# Side-chain changes in an antibody Fv directed at a ferritin/DPS domain protein

The binder covers a mostly helical surface of a ferritin/DPS domain-containing protein from Rhodospirillaceae, where aspartates and glutamates lie beside a patch formed by a tyrosine and an isoleucine. The binder is an antibody Fv with chains VH and VL. All structures and binding outcomes here are predicted, and none is measured.

Target sequence: MSKRSNQDVATALGVLLADSYILALKTQNYHWNVVGSDFVQLHQLFGDQYEALSGAVDEVAERIRALGFPAPASFGEFTDRASVKSTAGHPPARDMITALRDDHLTVAKSAYAVIKAAESASDDSSADLATGRVTEHEKAAWMLTALLG

Starting Fv: VH: EVQLQESGPSLVKPSQTLSLTCSVTGDSVTSRYWSWIRKFPGNKLEYMGYINKGGSTTYHPSLKSRISITRDTSKNQYYLQLNSVTTEDTATYYCARKDGRYWGQGTSVTVSS VL: DIVLTQSPATLSVTPGDSVSLSCRASQSILPRLHWYQQKSHESPRLLIKYADIRVSGIPSRFSGSGSGTDFTLSINSVETEDFGMYFCQQDYGSPSTFGGGTKLEIK

Predicted structure:
């Protein structure tokens, strides 16, 4: 496996890492700040999704390190790489749900990009990791969609 | 290099239990998801089920009452058990990694009196 | 169960021809559609995953496209080793299902 091919995988993982970290913080914001008649269910769901994203961040960053590259690890680097937008504020609960659903689908696209890079590099381990991320993000998006009725 | 190999009987009588073994080398039965798929006469494929990294299973609903997929981590093997077979269970049985990348060679099983 | 309908059932071509094989899902399955080749007396070989991602080691003449319900496997300039059966598979819904297959045969 060439160093250039590993670099392409690490670059794609860097985008996935940035997206995952920003989405984790955004999910945590909504976990803290959600209000309304569905508070108990949303507080729990957002908390669970935040915990899952926190674990994913570590796993993705460590895969970048295993490929021999530094993991991006600053808010500036994450903002520069991410497709998920970092937003301030405390929208109504329904808008929180919609935003998180859309963001999970955005991160799933970043995970598909890792799969494509990993296949070009014959990197079975990175492809497996990213396939798992696709599955988890699509599941999260489905659960959030179900809340919207 | 990841390799999978099915083993088990080629002939099973109706009402008996079909038991197959998949031996995995080059990968761990606890680090991936592992599947059983069968191909009927006439080239029809059926996804029978899989076992995940943690050992939890998911089965085709039509098989759920008589299928069991298990593993032995010390032998790096996973297993198919299909109870109460009929002639309609005659097929070539494959073990495969769930991502579809690696398959066993397939084992032909005939269910006949 | 999500039904995958493959067409045509048989496709007869001369080496060098370019062909397209169709797989249609009974509902939207996102890009969770995979393509396999199976030659006589061999195990299935994964060609394309997630509709358009070519698996490592698969020749560039194979490509996939589509999303939702309509998916296509394309083979640019068919070679003699390409003849055999082609199956699509979805893993969006449970259970995972396969199409009925397209036989690619020499004219």
């Amino acid at each position: 496996m060439s160093k250039r091919s590993n670099q392409d995988v690490a670059t794609a993982l860097g985008v996935l890492l940035a997206d995952s970290y920003i989405l984790a913080l955004k999910t945590q914001n909504y976990h803290w700040n959600v209000v309304g008649s569905d508070f108990v269910q949303l507080h729990q769901l957002f908390g669970d999704q935040y915990e899952a994203l926190s674990g994913a961040v570590d796993e993705v960053a460590e895969r970048i390190r295993a490929l021999g590259f530094p993991a991006p690890a600053s808010f500036g680097e994450f903002t520069d790489r991410a497709s998920v937008k970092s937003t301030a504020g405390h929208p109504p609960a329904r808008d929180m749900i919609t935003a998180l659903r859309d963001d999970h689908l955005t991160v799933a696209k970043s995970a598909y990009a890792v799969i494509k890079a990993a296949e070009s590099a014959s990197d079975d381990s990175s492809a497996d990791l990213a396939t798992g991320r696709v599955t988890e993000h699509e599941k999260a998006a489905w659960m959030l969609t179900a809340l919207l009725g | 290099e990841v390799q999978l190999q099915e083993s088990g009987p080629s002939l099973v009588k109706p009402s008996q239990t079909l038991s197959l073994t998949c031996s995995v080398t080059g990968d761990s039965v606890t680090s991936r998801y592992w599947s059983w798929i069968r191909k009927f006469p006439g080239n029809k494929l059926e996804y029978m089920g899989y076992i995940n990294k943690g050992g939890s299973t998911t089965y085709h609903p039509s098989l759920k009452s008589r299928i069991s997929i298990t593993r032995d981590t010390s032998k790096n093997q996973y297993y198919l058990q299909l109870n109460s077979v009929t002639t309609e269970d005659t097929a070539t049985y494959y073990c495969a990694r769930k991502d579809g990348r690696y398959w066993g060679q397939g084992t032909s099983v005939t269910v006949s009196s | 169960d999500i039904v995958l309908t493959q067409s045509p059932a048989t496709l007869s071509v001369t080496p060098g021809d370019s062909v397209s094989l169709s797989c249609r899902a009974s509902q939207s399955i996102l890009p969770r559609l995979h393509w396999y080749q199976q030659k006589s007396h061999e195990s299935p070989r994964l060609l394309i995953k997630y509709a358009d991602i070519r698996v490592s080691g698969i020749p560039s003449r194979f490509s996939g496209s589509g999303s939702g319900t309509d998916f296509t496997l394309s083979i640019n300039s068919v070679e003699t080793e390409d003849f055999g059966m082609y199956f699509c598979q979805q893993d969006y819904g449970s259970p995972s299902t396969f199409g009925g297959g397209t036989k690619l045969e020499i004219k």

Numbering is sequential along each chain and follows no antibody scheme. In the starting model, VH R32 forms salt bridges with target D124 and D128, VH K53 with D128, and VH R97 with D124, which also lies near VH D99. Target E119 pairs with VH R101 and VL K49, and target E138 with VL R32. VL P31, Y50 and I53 lie along the target helix bearing Y112 and I115, while VL S56 hydrogen-bonds to target E119 and S122.

Each trial applies a script-chosen change to the template, meaning the best design so far.

## Trial 1: VH R97K

Set against the template, VH R97K is predicted to bind far worse. The CDR-H3 arginine forms a salt bridge with target D124, whereas the lysine variant cannot be placed reliably on the target. Since the charge is conserved, the result suggests that arginine's longer reach or its flat, hydrogen-bonding guanidinium group matters here. Arginine stays.

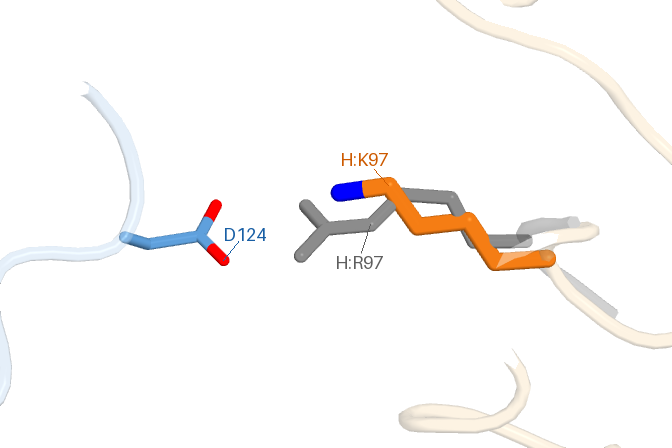
VH R97K beside target D124, with the old side chain in gray, the new one in orange and the target residue in blue. Dashes in these pictures mark polar contacts in a single prediction; the text counts only contacts that most of the models share.

## Trial 2: VL S94K

The VL S94K variant's predicted binding parallels that of the template. Neither serine nor lysine at this CDR-L3 position makes lasting contact with the target. An added positive charge apparently gains little without a partner, even when the target surface is acidic. The change is not kept.

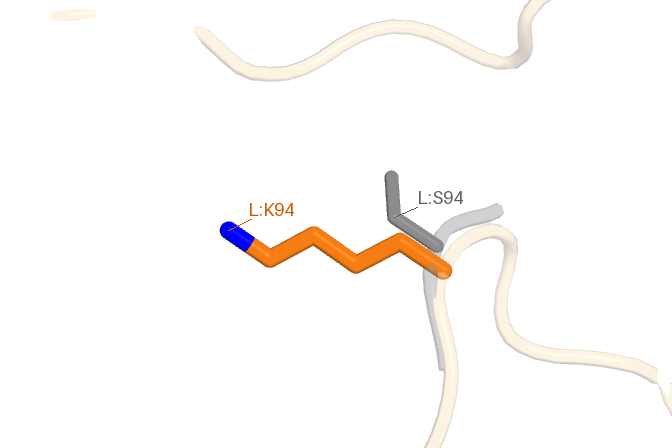
VL S94K, with no target residue near enough to show.

## Trial 3: VL S56P

Computationally, the binder carrying VL S56P compares very unfavorably with the template. The CDR-L2 serine hydrogen-bonds to target S122 and, through its backbone, to target E119. With proline, no dependable binding geometry emerges. Proline lacks an amide hydrogen and restricts the backbone, so it may break the bond to E119 or reshape the loop. Serine is retained.

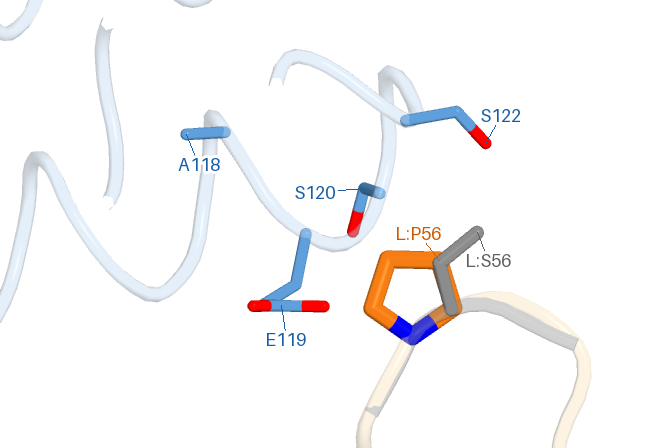
VL S56P laid onto the template's pose, with target A118, E119, S120 and S122.

## Trial 4: VL R32Y

With the template as reference, the prediction for VL R32Y is far worse. The CDR-L1 arginine pairs with target E138, and the position of the Fv becomes uncertain after the change. Tyrosine is large and can donate a hydrogen bond, but it is neutral, so loss of the salt bridge is a likely cause. The change is discarded.

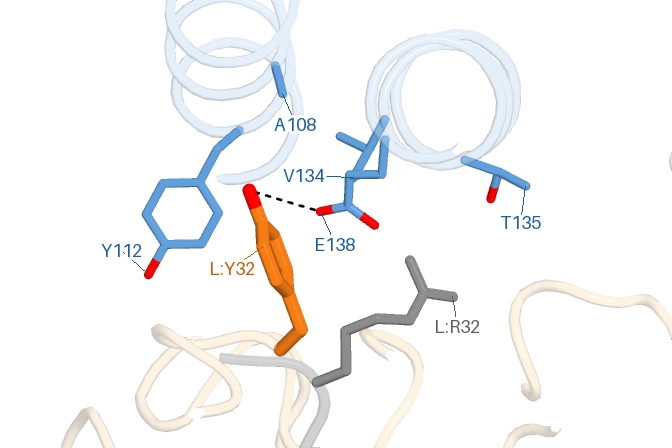
VL R32Y with target A108, Y112, V134, T135 and E138.

## Trial 5: VH G54S

The VH G54S variant roughly matches the template in modelled binding. Although this CDR-H2 position follows VH K53, a partner of target D128, neither glycine nor serine engages the target consistently. The small side chain seems to be tolerated without benefit, and glycine stays.

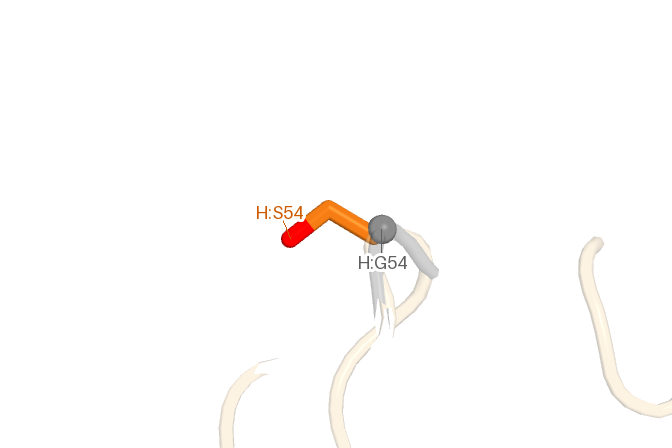
VH G54S, with no target residue within drawing distance.

## Trial 6: VL R32G

In the computation, the binder carrying VL R32G binds far less favorably than the template. Glycine removes the side chain that reaches target E138, and the resulting complex cannot be modelled with confidence. A bulky replacement and a minimal one both fare badly, which points to the missing arginine and its charge more than to crowding. Arginine is retained.

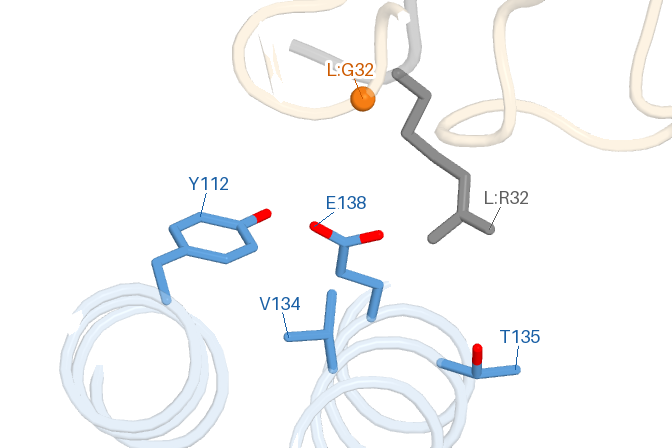
VL R32G with target Y112, V134, T135 and E138.

## Trial 7: VH D99R

Relative to the template, VH D99R gives much worse predicted binding. The CDR-H3 aspartate sits near the like charge of target D124, so a reversal could in principle turn repulsion into attraction. The variant, however, has no trustworthy placement, and the contacts do not explain why. One possibility is that the aspartate helps organize the neighboring VH R97 and R101, which another arginine would repel. The template is unchanged.

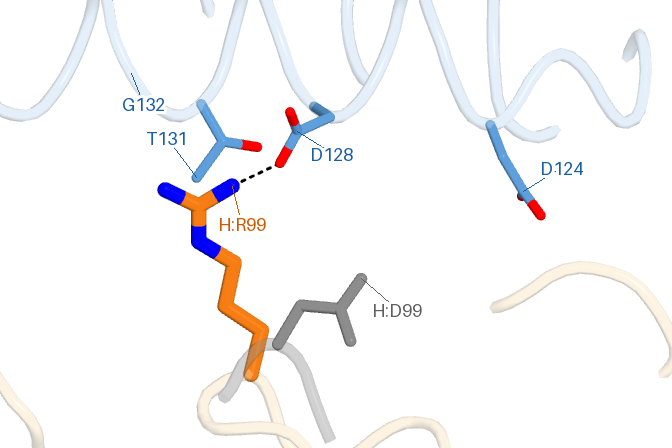
VH D99R with target D124, D128, T131 and G132.

## Trial 8: VL S94T

The VL S94T variant's computed binding is on a par with the template's. Threonine keeps the hydroxyl and adds a methyl group, but like serine it finds no regular partner on the target. Together with the lysine result, this suggests that the position contributes little to the interface. Serine stays.

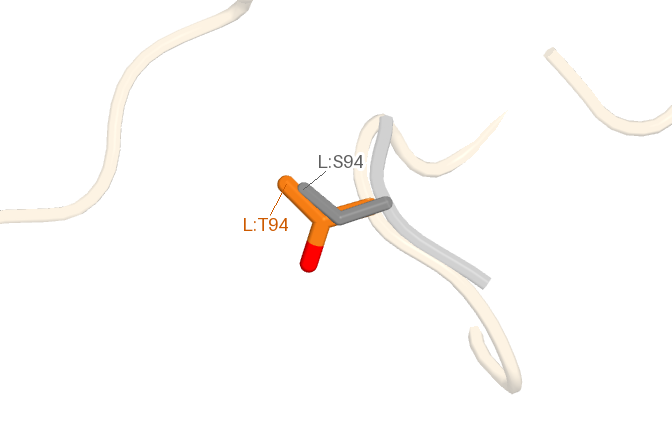
VL S94T, with no target residue close enough to appear.

## Trial 9: VL Y50I

As modelled, the binder carrying VL Y50I falls far short of the template. The CDR-L2 tyrosine rests against target Y112 and I115, while the isoleucine variant settles into no convincing arrangement. Isoleucine is hydrophobic, but it is shorter and branched, and probably cannot reproduce the broad packing face of a ring. The change is dropped.

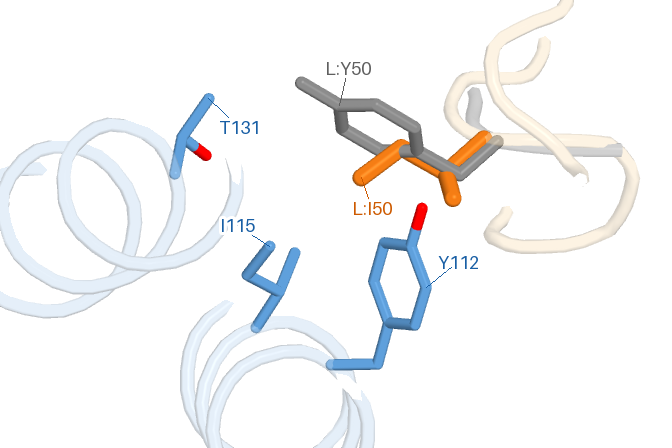
VL Y50I with target Y112, I115 and T131.

## Trial 10: VL Y50F

Set against the template, VL Y50F is predicted to bind better. Phenylalanine preserves the tyrosine's packing against target Y112 and I115 and also meets target T131. Removing the hydroxyl may let the ring fit more closely, or spare the cost of burying a polar group. Read alongside the isoleucine result, this suggests that aromatic shape matters more than hydrophobicity alone. VL Y50F enters the template.

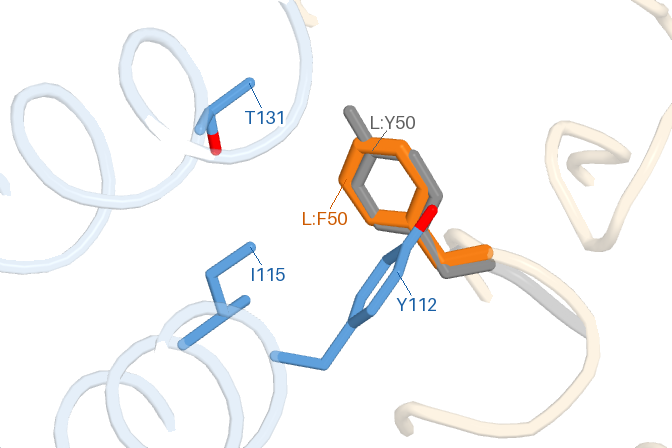
VL Y50F with target Y112, I115 and T131.

## Trial 11: VL S56R

The VL S56R variant underperforms the template in predicted binding. Arginine keeps serine's backbone hydrogen bond to target E119, still bonds to target S122, and adds packing against both. Elsewhere, VH R32 loses its salt bridge with target D124 and its packing against D128, although a like-charge approach between VH D27 and target D124 also disappears. The larger side chain may shift the Fv enough for the VH losses to outweigh the gains. Serine is retained.

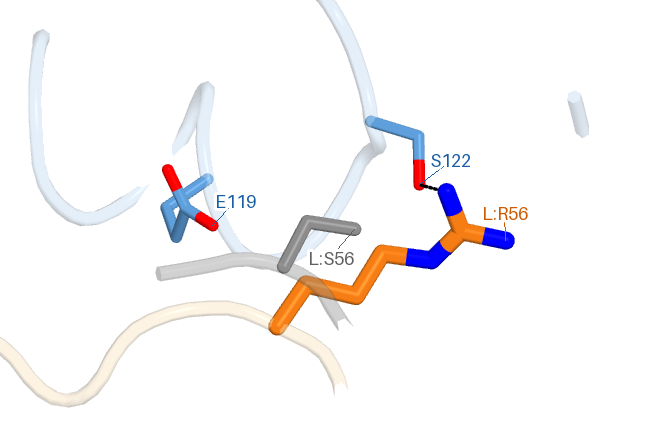
VL S56R with target E119 and S122.

## Trial 12: VH G54S

Computationally, the binder carrying VH G54S, now alongside VL F50, binds comparably to the template. As before, neither glycine nor serine holds a contact with the target, so the altered VL chain does not appear to give this position a role. The change is not adopted.

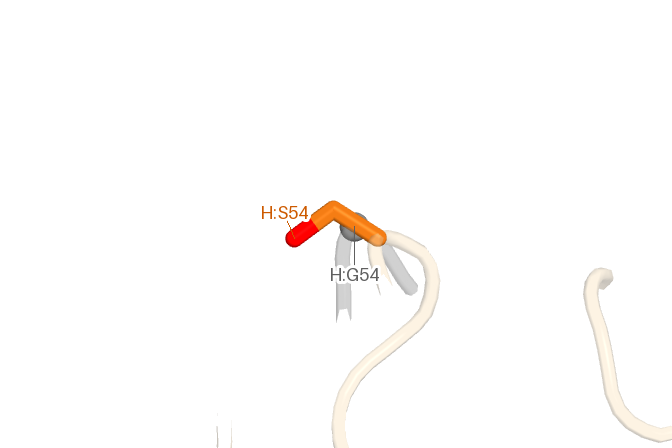
VH G54S, with no target residue in range to be drawn.

## Trial 13: VL R54N

With the template as reference, the prediction for VL R54N is about the same. At this CDR-L2 position, arginine and asparagine each only graze target E119. This arginine forms no salt bridge with the target, which may be why its charge can be removed at little cost. The template stays as it is.

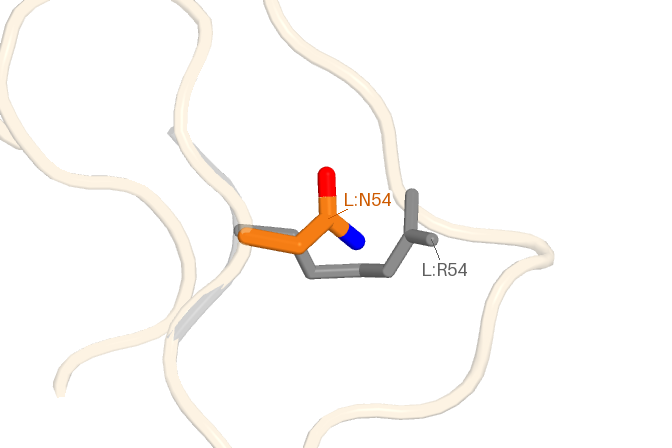
VL R54N, shown without target residues because none is close enough.

## Trial 14: VL P31R

The VL P31R variant outperforms the template in predicted binding. Like proline, the CDR-L1 arginine leans on target Y112, while VL I53 loses its packing against target K116. These contacts do not account for the gain. Arginine may suit the aromatic face of Y112 and the generally acidic surface, or removing proline may relax the loop, but no new salt bridge is seen. VL P31R is carried forward.

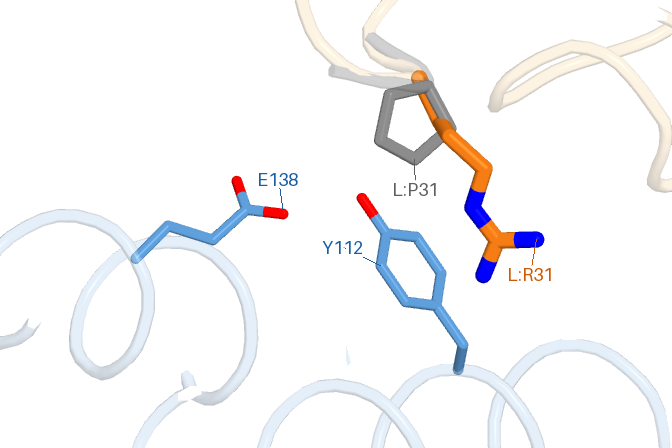
VL P31R with target Y112 and E138.

## The design with VL P31R and VL Y50F

The best design overall combines VL P31R and VL Y50F with an unchanged VH. It is predicted to bind far better than the starting Fv, and its interface is modelled with confidence. The starting salt bridges are all present. In addition, VL L30 lies against target E138 and VL R32 hydrogen-bonds to target T135, though neither contact can be assigned to a particular change.

Final Fv: VH: EVQLQESGPSLVKPSQTLSLTCSVTGDSVTSRYWSWIRKFPGNKLEYMGYINKGGSTTYHPSLKSRISITRDTSKNQYYLQLNSVTTEDTATYYCARKDGRYWGQGTSVTVSS VL: DIVLTQSPATLSVTPGDSVSLSCRASQSILRRLHWYQQKSHESPRLLIKFADIRVSGIPSRFSGSGSGTDFTLSINSVETEDFGMYFCQQDYGSPSTFGGGTKLEIK

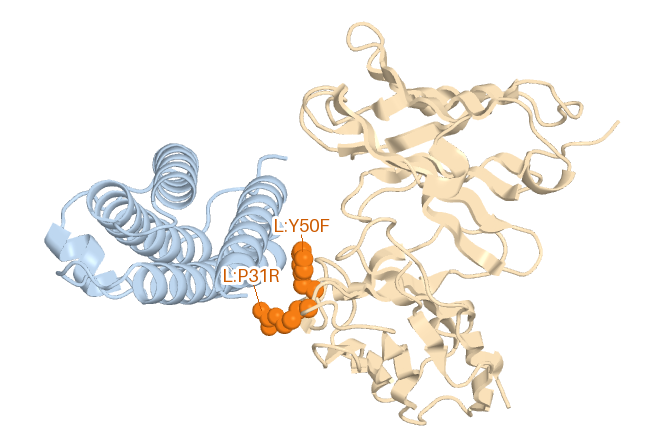
The whole final complex, with the target in pale blue, the binder in pale orange and the side chains introduced by VL P31R and VL Y50F as orange spheres.

## What this target wants from a binder

The predictions favor positive side chains placed directly against the target's carboxylates. The clearest cases are arginine at VH 97, facing target D124, and arginine at VL 32, facing target E138. VH R32, VH K53, VH R101 and VL K49 extend this pattern across target D124, D128 and E119, although no trial changes them.

At the nonpolar patch, the models favor an aromatic ring at VL 50, with phenylalanine ahead of tyrosine, and arginine over proline at VL 31 beside target Y112. At VL 56, a small, hydrogen-bonding serine is preferred to either proline or arginine.

The predictions argue against swapping VH R97 for lysine, neutralizing VL R32, or trading the VL 50 ring for isoleucine. They also give no support to adding positive charge indiscriminately: aspartate at VH 99 is strongly preferred to arginine despite its acidic neighbor on the target. The changes tried at VH 54, VL 54 and VL 94, which have little or no contact with the target, leave expected binding about where it is.